Designing an antibody Fv against a Streptomyces winged-helix protein

The target is a winged-helix domain-containing protein from Streptomyces, and the sequence used here may be only one domain of it. Winged-helix domains are compact folds of helices and strands, many of which bind DNA.

Target sequence: EPEPEPEPEPEPEVTPGAGGMRLIPDREEGMGVEVLTPDYRRIMEIVAKASGPVMAKDVALALGRENTPAKVEPVRGQLRKLSDRGWLTRTGSGRYLPR

The binder is an antibody Fv, a heavy and a light variable domain. Binder residues carry the prefix H: or L:, and target residues are called target residues. Numbering runs sequentially along each chain, so it will not match the usual antibody schemes.

Starting design, heavy chain then light chain: VH: QVQLVQSGAEVKKPGSSVKVSCKASGGTLDIPGLSWVRQAPGQGLEWMGGIPNILGTKNYAQKFQGRVTITADESTSTAYMELSSLRSEDTAVYYCARKSQRIGANFALSIWGQGTMVTVSS VL: DIQMTQSPSTLSASVGDRVTITCRASQSIDFVLAWYQQKPGKAPKLLIYKASSLQSGVPSRFSGSGSGTEFTLTISSLQPDDFATYYCQQSYDYPWTFGGGTKVEIK

Modelled complex:
């Protein structure tokens, strides 16, 4: 019974076109998701297309990850950073939706 | 233009169940974005729930948990809402509604079915 | 649950009047607020999403404003077609909830 290949570790925080800046810039007026790396853009698309506010485990499953703490926690970190930097809103119940 | 067409009115006895259908025509059902909303005569709107996210998230209002089942069949572009153990206070018009697909619309319900009157009487 | 409180519950107005309806959330819902119009015997119709964005096909006399806990729907010059009941709705967190409605009646 072959196990799924381990998912790669999240990439280092590098903002595209910013010469080594953080992967997720603080969102400024007029910024679109195109300034984000492909991995963060995919997370934004998953959240935007959801039927309602989503939990980190929902996003992790949509990314093809196993529903285990080790596989979900990196996605939770990415969602928190997106929320902290103005790309997502985090609700009181720990769910995320587009800002 | 997408239209949501619902099944016809029903009269039910207390304790029974009702299953209301909602079919998309002229476009897609958009199963993840579908919600059911009811309205008792002379009253306001009440969200019941949506089709569970394909990610497994349950989307029912607590008041209906255990009595409501919301499903869909993509091959027929039809969603269903089944409400069991009916009581007289379940008498209402039941609407299906689909969220806006515009990014940033925050799940606002942009397309509504015509409504299905369900009357529960002894 | 997030409670949505509309005021007034009933409003009498004349054609041409400026009408303002308010909606208060029991906790912050950021901008995640929609407004609907409903006429008797008909399904609700989306007017405003994201607190202030006008839905396609909705006349520009309708506008929305607010964020956090306080929101308003304004009809700048009431028309005969606008006599209806209006509902706000939050989709910020589950369960999604509607306000109790505001019926706009002819004076």
């Amino acid at each position: 019974e072959p196990e799924p290949e381990p998912e790669p570790e999240p990439e280092p925080e590098v903002t595209p076109g910013a010469g080594g800046m953080r992967l997720i810039p603080d969102r400024e007026e007029g910024m679109g998701v195109e300034v984000l790396t492909p991995d963060y853009r995919r997370i934004m698309e998953i959240v935007a297309k959801a039927s309602g506010p989503v939990m980190a485990k929902d996003v992790a499953l949509a990314l093809g990850r196993e529903n285990t703490p080790a596989k979900v926690e990196p996605v939770r970190g990415q969602l928190r950073k997106l929320s902290d930097r103005g790309w997502l809103t985090r609700t009181g119940s720990g769910r995320y939706l587009p800002r | 233009q997408v239209q949501l067409v619902q099944s016809g009115a029903e009269v039910k006895k207390p304790g029974s169940s009702v299953k209301v259908s909602c079919k998309a025509s002229g476009g897609t059902l958009d199963i993840p974005g579908l919600s059911w909303v009811r309205q008792a005569p002379g009253q306001g709107l009440e969200w019941m729930g949506g089709i569970p996210n394909i990610l497994g998230t349950k989307n029912y209002a607590q008041k209906f948990q255990g009595r409501v089942t919301i499903t869909a069949d993509e091959s027929t572009s039809t969603a269903y809402m089944e409400l069991s153990s009916l009581r007289s206070e379940d008498t209402a018009v039941y609407y299906c509604a689909r969220k806006s697909q515009r990014i940033g619309a925050n799940f606002a319900l942009s397309i509504w079915g015509q409504g299905t009157m369900v009357t529960v009487s002894s | 649950d997030i409670q949505m409180t509309q005021s007034p519950s009933t409003l009498s107005a004349s054609v041409g009047d400026r009408v303002t309806i308010t909606c208060r959330a029991s906790q912050s819902i950021d901008f995640v607020l929609a407004w609907y119009q409903q006429k008797p015997g008909k399904a609700p119709k989306l007017l405003i999403y994201k607190a202030s964005s006008l839905q396609s096909g909705v006349p520009s006399r309708f506008s929305g404003s607010g964020s956090g806990t306080e929101f308003t729907l304004t009809i700048s010059s009431l028309q005969p077609d606008d006599f209806a009941t209006y509902y706000c709705q939050q989709s910020y967190d589950y369960p999604w909830t509607f306000g109790g409605g505001t019926k706009v009646e002819i004076k």

The site combines three kinds of surface. A helical part offers target A48, K49, D58 and L61. A loop running through target S51, G52, P53 and M55 is small and partly polar. A strand part shows target T89, T91, R95 and L97, with target G92 and S93 in the turn. The site is therefore mixed: greasy patches, hydroxyl groups, an acid at D58 and several arginines.

In the starting design the heavy chain covered the helices and the loop. H:L55 packed on target D58, L61 and A62, H:T57 hydrogen-bonded to target D58, and H:F107 lay over the loop and target L97. The light chain covered the strands through L:D30, L:V32, L:Y92, L:D93, L:Y94 and L:W96. Every structure here, and every effect on binding, is best taken as a reasonable guess from a structure prediction model, not a measured result.

The first round tried H:N59R in CDR-H2. H:N59 hydrogen-bonded to target S51. Given this swap, the binder was predicted to bind the target worse, so the starting design stayed the best design so far. The model offered no reliable placement for the arginine, so its contacts can't be read. A likely reason is that a long, positively charged side chain fits poorly where a short polar one had sat, with target R95 close by.

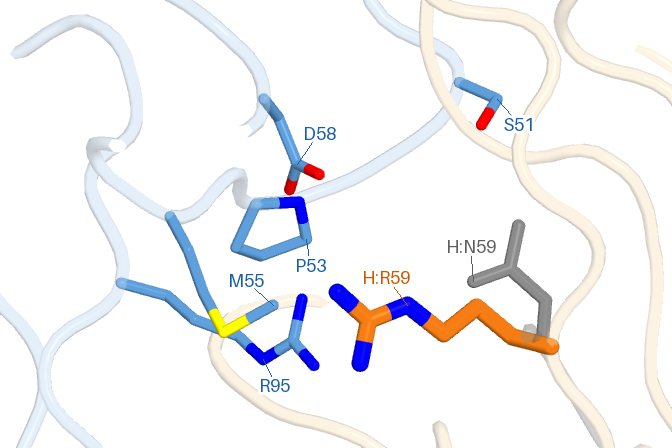
H:N59R laid onto the earlier design's pose, with the old side chain in gray, the new one in orange and target S51, P53, M55, D58 and R95 in blue. In every panel, a dashed line is a polar contact in that particular model; some don't hold up in repeat predictions, and the text doesn't count them.

The next round moved to CDR-L3 with L:Y94R. L:Y94 packed on target P53 and R95. The mutant was classed, by prediction, as affinity-reducing, and it was not carried forward. Again the new side chain had no dependable pose. The swap gave up an aromatic ring that lay against a proline and an arginine, and it put a second positive charge beside target R95, which probably didn't help.

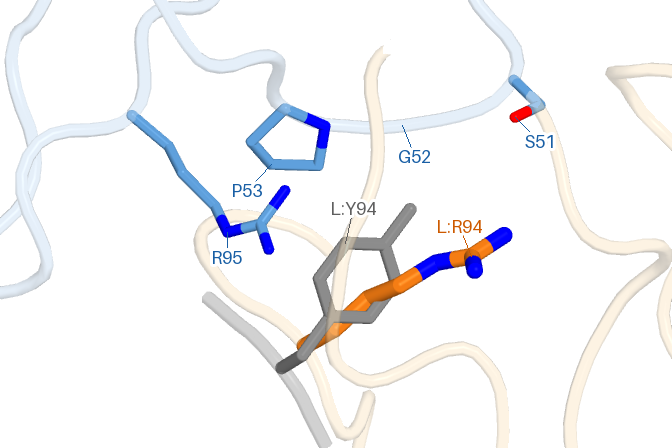
L:Y94R laid onto the earlier design's pose, near target S51, G52, P53 and R95.

L:D30Q, in CDR-L1, came next. L:D30 hydrogen-bonded to target T89 and formed a salt bridge with target R99. The predicted status of this swap was affinity retained from the best design so far, and the design was left unchanged. L:Q30 made only slight contact with target T89 and R90, and the salt bridge was gone. Elsewhere, the side chain of H:N106 gained a hydrogen bond to the backbone of target P98. That gain may have offset the loss, or the salt bridge may have been worth little to begin with.

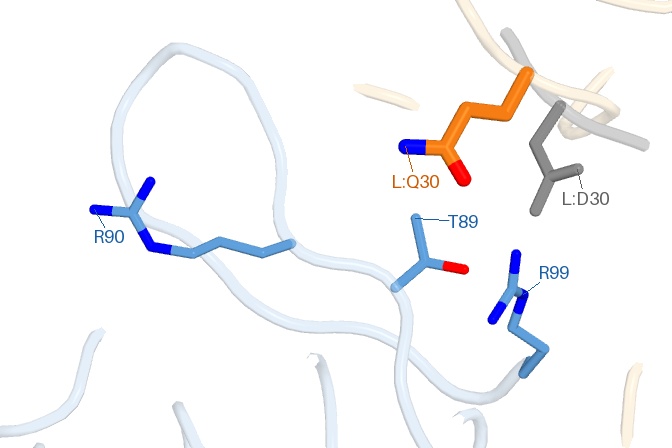
L:D30Q in CDR-L1, with target T89, R90 and R99.

Two swaps in CDR-H3 were then made together, H:N106M and H:F107T. H:N106 was only in light contact with target P98, while H:F107 packed on target S51, G52, P53 and L97. Modeling suggested that with this pair the binder lost affinity for the target, and neither swap was kept. No trustworthy pose came out for either residue. Threonine is much smaller than phenylalanine and has no ring to cover the loop, which is a plausible cause, but the two swaps weren't tested apart.

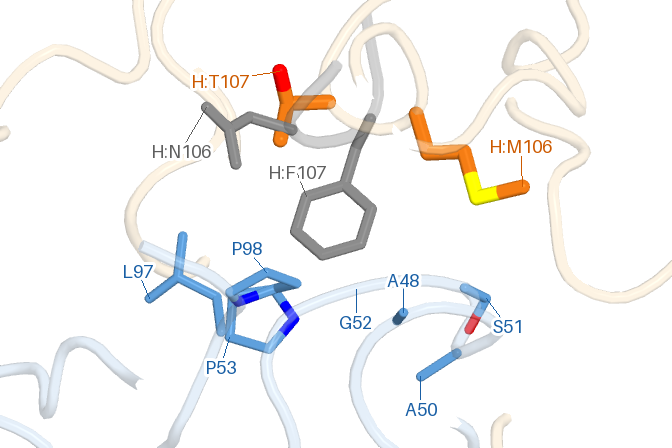
H:N106M and H:F107T laid onto the earlier design's pose, with target A48, A50, S51, G52, P53, L97 and P98.

H:I103F, also in CDR-H3, was the following round. H:I103 had no lasting contact with the target. With this swap the binder was predicted to bind the target no differently, so H:I103 stayed. The new phenylalanine did find partners, packing on target V33, M44 and A48, but H:L55 lost its packing on target L61. One greasy contact seems to have been traded for another.

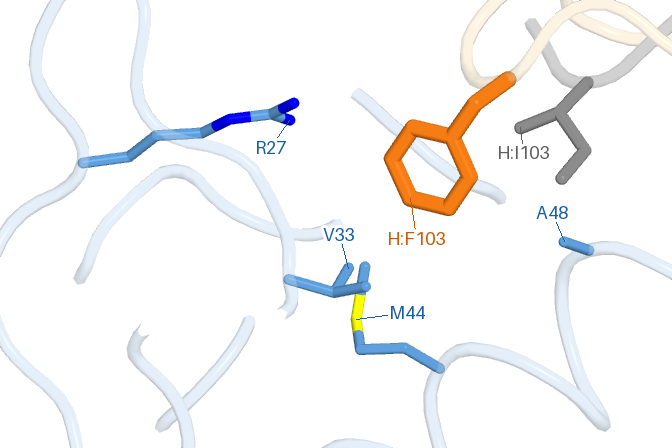
H:I103F in CDR-H3, with target R27, V33, M44 and A48.

The next swap was L:D93W in CDR-L3. L:D93 hydrogen-bonded to target T91 and S93 and also packed on target T91. The mutant was classed as affinity-reducing by prediction, and the aspartate was retained. The tryptophan couldn't be placed with any confidence. It is far bulkier than aspartate and has no negative charge, so it probably could not stand in for those polar contacts.

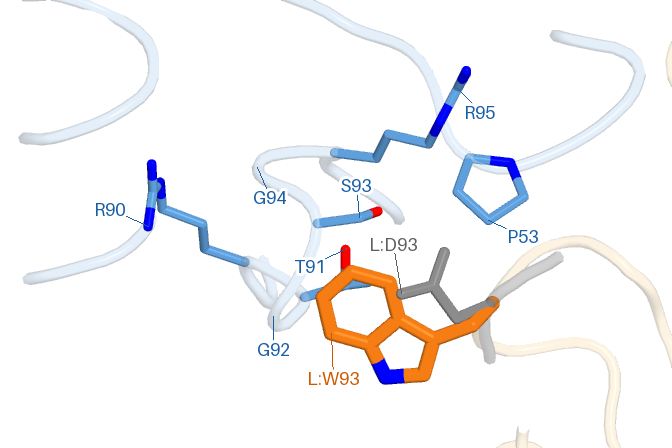
L:D93W laid onto the earlier design's pose, around target P53, R90, T91, G92, S93, G94 and R95.

One position earlier in the same loop, L:Y92Q was tried. L:Y92 packed on target T89 and T91. The predicted status was affinity strongly diminished versus the best design so far, and L:Y92 stayed in place. The glutamine had no readable pose. It is polar and flexible and lacks the flat ring that had rested on the two threonines, which may account for the size of the drop.

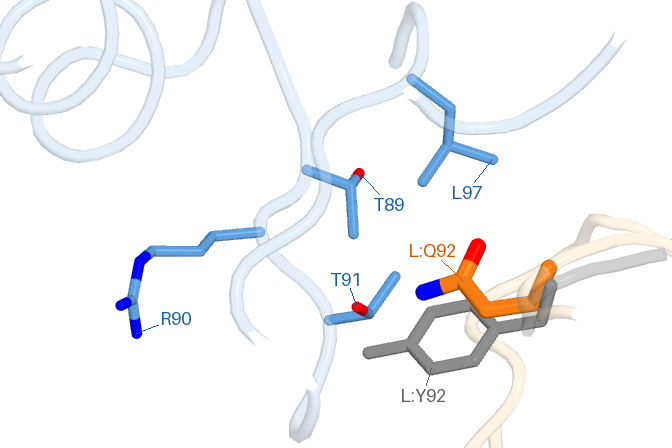
L:Y92Q laid onto the earlier design's pose, with target T89, R90, T91 and L97.

Attention returned to CDR-H3 with H:F107Y, a swap that adds only a hydroxyl group. H:F107 packed on target S51, G52, P53 and L97. Modeling suggested that the binder gained affinity for the target, and H:F107Y was carried forward into the best design so far. H:Y107 packed on the same four target residues, so the contacts don't show where the gain came from. The added hydroxyl may suit a surface that is partly polar.

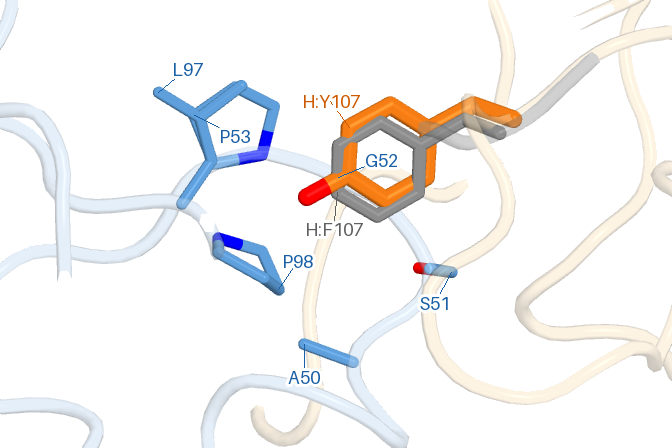
H:F107Y in CDR-H3, with target A50, S51, G52, P53, L97 and P98.

With H:Y107 in place, H:I51F was tested in CDR-H2. H:I51 made no steady contact with the target. Given the swap, the binder was predicted to bind the target no differently, and the isoleucine was kept. H:F51 made no steady contact either, which fits the flat result.

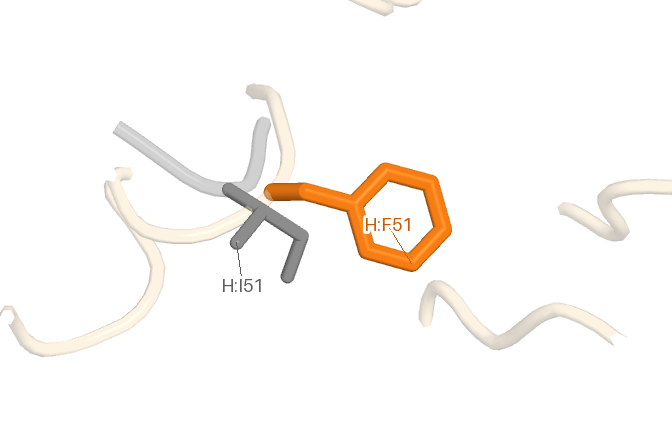
H:I51F in CDR-H2, where no target residue is close enough to be drawn.

H:I54L followed in the same loop. H:I54 also lacked a steady target contact. The mutant was classed as affinity-neutral by prediction, and H:I54 remained. H:L54 only grazed target I46, A50 and V54. Leucine and isoleucine are alike in size and greasiness, so a small effect is not surprising.

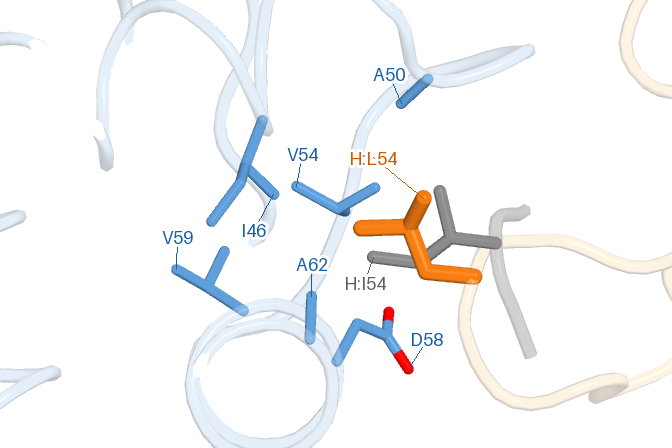
H:I54L in CDR-H2, with target I46, A50, V54, D58, V59 and A62.

Back in CDR-L3, the swap was L:S91R. L:S91 made only marginal contact with target P53. The predicted status was affinity greatly diminished versus the best design so far, and the serine stayed. No firm pose was found for the arginine. A long charged side chain in place of a very small one, in the middle of a loop that holds several contact residues, probably disturbed its neighbors.

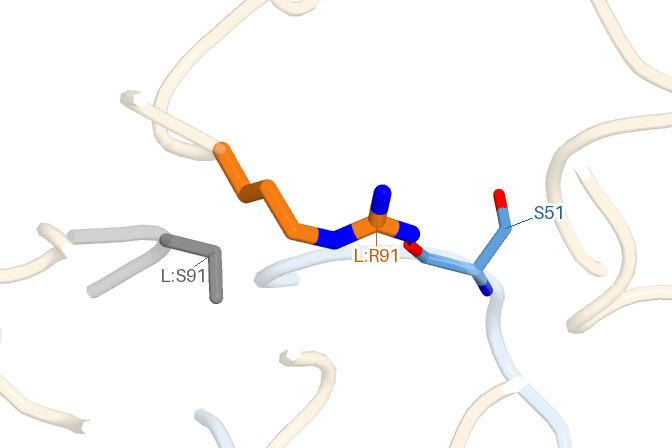
L:S91R in CDR-L3, with target S51.

The next round combined L:K50W in CDR-L2 with L:Y94I in CDR-L3. L:K50 was barely in reach of target R99, and L:Y94 packed on target P53 and R95. Modeling suggested that the pair cost the binder affinity for the target, and both swaps were dropped. L:W50 did pack on target L97 and R99, and H:Y107 gained packing on target P98. But L:I94 packed on target S51 instead of its old partners, and the whole pose shifted. The backbone hydrogen bond from H:P32 to target S51, the packing of H:K99 on target S51 and the hydrogen bond from L:D93 to target S93 were all lost. The new greasy contacts seem not to have paid for these losses, though the blame can't be split between the two swaps.

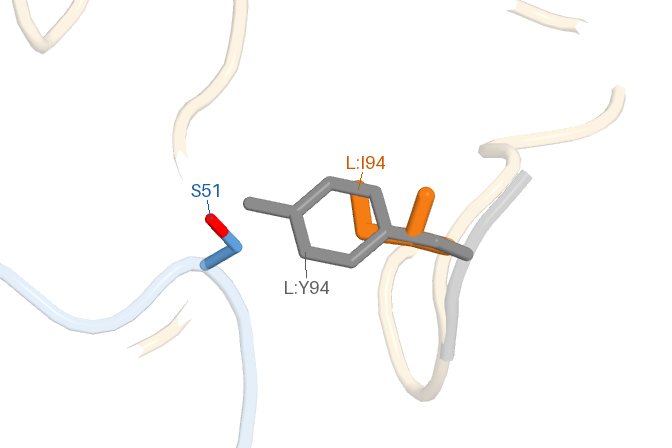
L:Y94I with the old binder laid onto the new pose, near target S51.

H:P32Y, in CDR-H1, came next. The backbone of H:P32 hydrogen-bonded to target S51. With tyrosine there, the binder was predicted to bind the target better, and H:P32Y joined H:F107Y in the best design so far. Oddly, H:Y32 itself had no steady contact with the target. The changes lay in CDR-H2: the backbone of H:T57 gained a hydrogen bond to target D58 and H:N59 gained one to target R95, while H:L55 lost its packing on target D58. The benefit may therefore be indirect, through a resettled CDR-H2, but the contacts don't prove it.

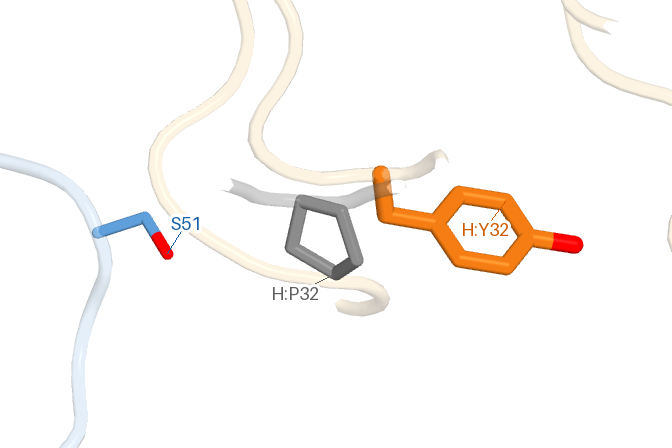
H:P32Y in CDR-H1, with target S51.

CDR-H2 was then probed directly with H:T57N. H:T57 packed on target M55 and hydrogen-bonded to target D58 through both its side chain and its backbone. The mutant was classed as strongly affinity-reducing by prediction, and the threonine was kept. No reliable pose was available for H:N57. Asparagine is polar too, but it lacks threonine's methyl group, which may matter next to target M55.

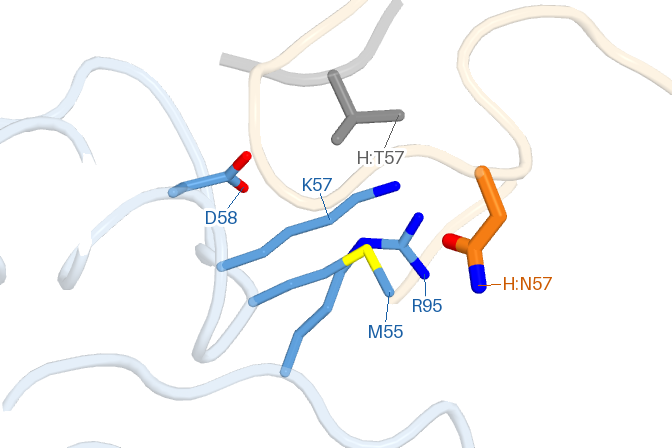
H:T57N laid onto the earlier design's pose, with target M55, K57, D58 and R95.

Another pair followed, H:I51L and H:Y107L. H:I51 was now in faint contact with target S51, and H:Y107 packed on target S51, G52, P53 and L97. The predicted status was affinity much diminished versus the best design so far, and neither swap was adopted. Neither leucine could be placed confidently. Losing the aromatic ring at H:107 is the likelier cause, since H:I51F had made no difference earlier, but H:I51L was never tried alone.

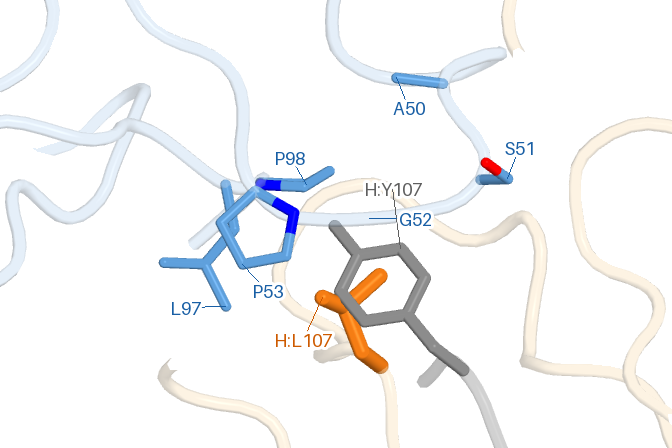
H:Y107L in CDR-H3, with target A50, S51, G52, P53, L97 and P98.

L:D93S offered a small polar replacement in CDR-L3. L:D93 hydrogen-bonded to target T91 and to both the side chain and the backbone of target S93, and it packed on target T91. Modeling suggested that the swap cost the binder much of its affinity for the target, so L:D93 stayed. The serine had no dependable pose. It is shorter than aspartate and uncharged, so polarity alone was probably not enough here.

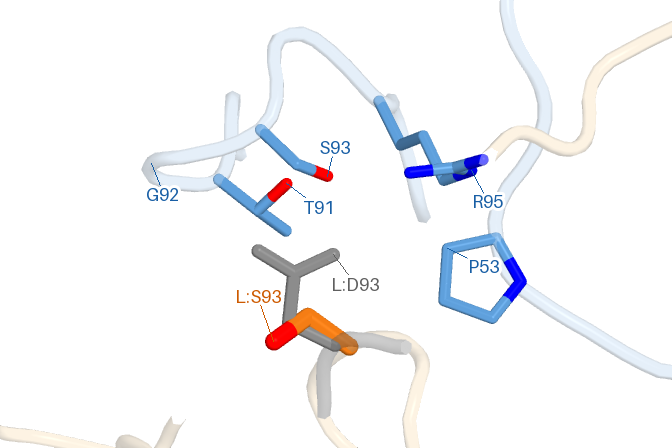
L:D93S laid onto the earlier design's pose, with target P53, T91, G92, S93 and R95.

L:Y94L was the next swap. L:Y94 packed on target P53 and R95, as before. With leucine, the binder was predicted to bind the target far worse, and the tyrosine was retained. Yet L:L94 packed on the same two residues, and H:N53 gained contacts with target G52, P53 and V54. Against that, the backbone hydrogen bond from H:T57 to target D58 and the packing of H:K99 on target S51 disappeared. Leucine has neither ring nor hydroxyl, which may matter, but the contacts alone don't explain so large a drop.

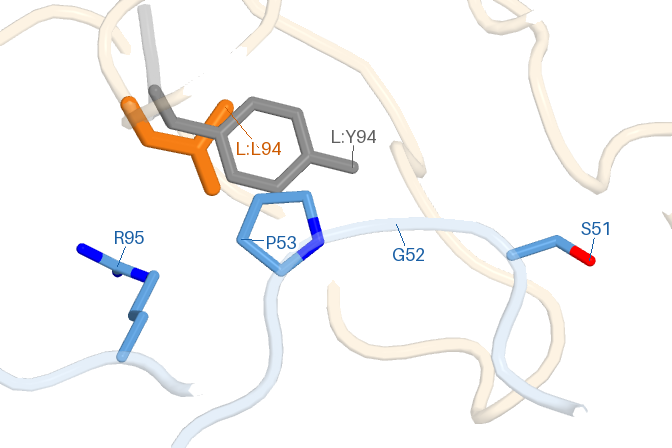
L:Y94L in CDR-L3, with target S51, G52, P53 and R95.

The round after that paired H:L55R in CDR-H2 with L:D30N in CDR-L1. H:L55 packed on target L61, and L:D30 was by now only brushing target T89. The double mutant was classed as affinity-enhancing by prediction, and both swaps were carried forward. H:R55 made only loose contact with target D58 and L61, and L:N30 touched target T89 as lightly as the aspartate had. The clearest gains were at H:N53, which formed hydrogen bonds to the backbone of target K49 and, from its own backbone, to target S51, and packed on target S51. An arginine near the acidic target D58 is sensible on charge grounds, but the credit can't be divided between the swaps.

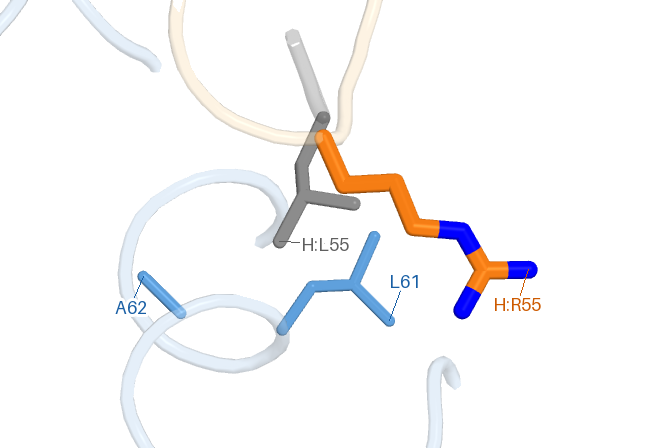
H:L55R in CDR-H2, with target L61 and A62.

That double mutant was the overall best. It carries H:P32Y, H:L55R, H:F107Y and L:D30N, and it was predicted to bind far better than the starting design, with a confidently modelled interface.

Final design, heavy chain then light chain: VH: QVQLVQSGAEVKKPGSSVKVSCKASGGTLDIYGLSWVRQAPGQGLEWMGGIPNIRGTKNYAQKFQGRVTITADESTSTAYMELSSLRSEDTAVYYCARKSQRIGANYALSIWGQGTMVTVSS VL: DIQMTQSPSTLSASVGDRVTITCRASQSINFVLAWYQQKPGKAPKLLIYKASSLQSGVPSRFSGSGSGTEFTLTISSLQPDDFATYYCQQSYDYPWTFGGGTKVEIK

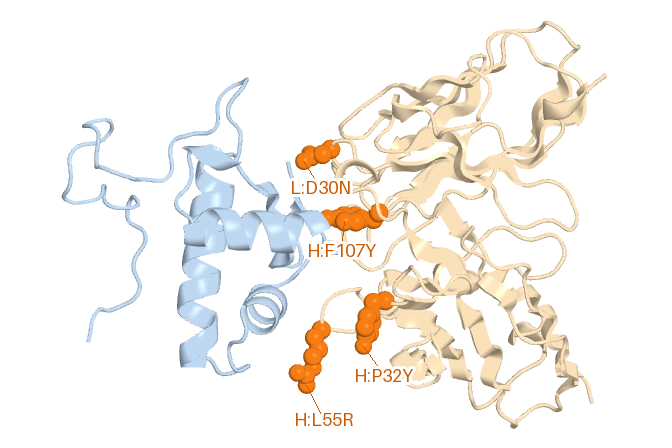
The whole final complex, with the target in pale blue, the binder in pale orange and the side chains that differ from the start as orange spheres.

Taken together, the predictions favor a binder that keeps a ring over the loop at target S51 to P53 and short polar groups around it. At H:107 they favor an aromatic side chain, tyrosine over phenylalanine; the threonine and leucine versions both did worse, though each came with a second swap. L:Y94 should stay tyrosine, since arginine and leucine each failed alone and isoleucine failed as part of a pair. L:Y92 also looks best left as a tyrosine against target T89, T91 and L97.

The polar positions appear just as demanding. L:D93 serves target T91, G92 and S93, and neither a bulky tryptophan nor a small serine replaced it. H:T57 suits target M55 and D58 better than asparagine did. H:N59, which ended up hydrogen-bonded to target R95, should not become arginine. H:N53 is worth protecting for its contacts with target K49, A50 and S51.

Other positions look more forgiving. H:I51F, H:I54L and H:I103F changed little, and so did L:D30Q, so the early salt bridge to target R99 does not seem essential. Tyrosine at H:32 is favored even though it makes no steady contact of its own, and H:R55 with L:N30 is favored only as a pair. The main things to avoid are long positive side chains at H:59, L:91 and L:94, and the loss of an aromatic ring at L:92, L:94 or, most likely, H:107.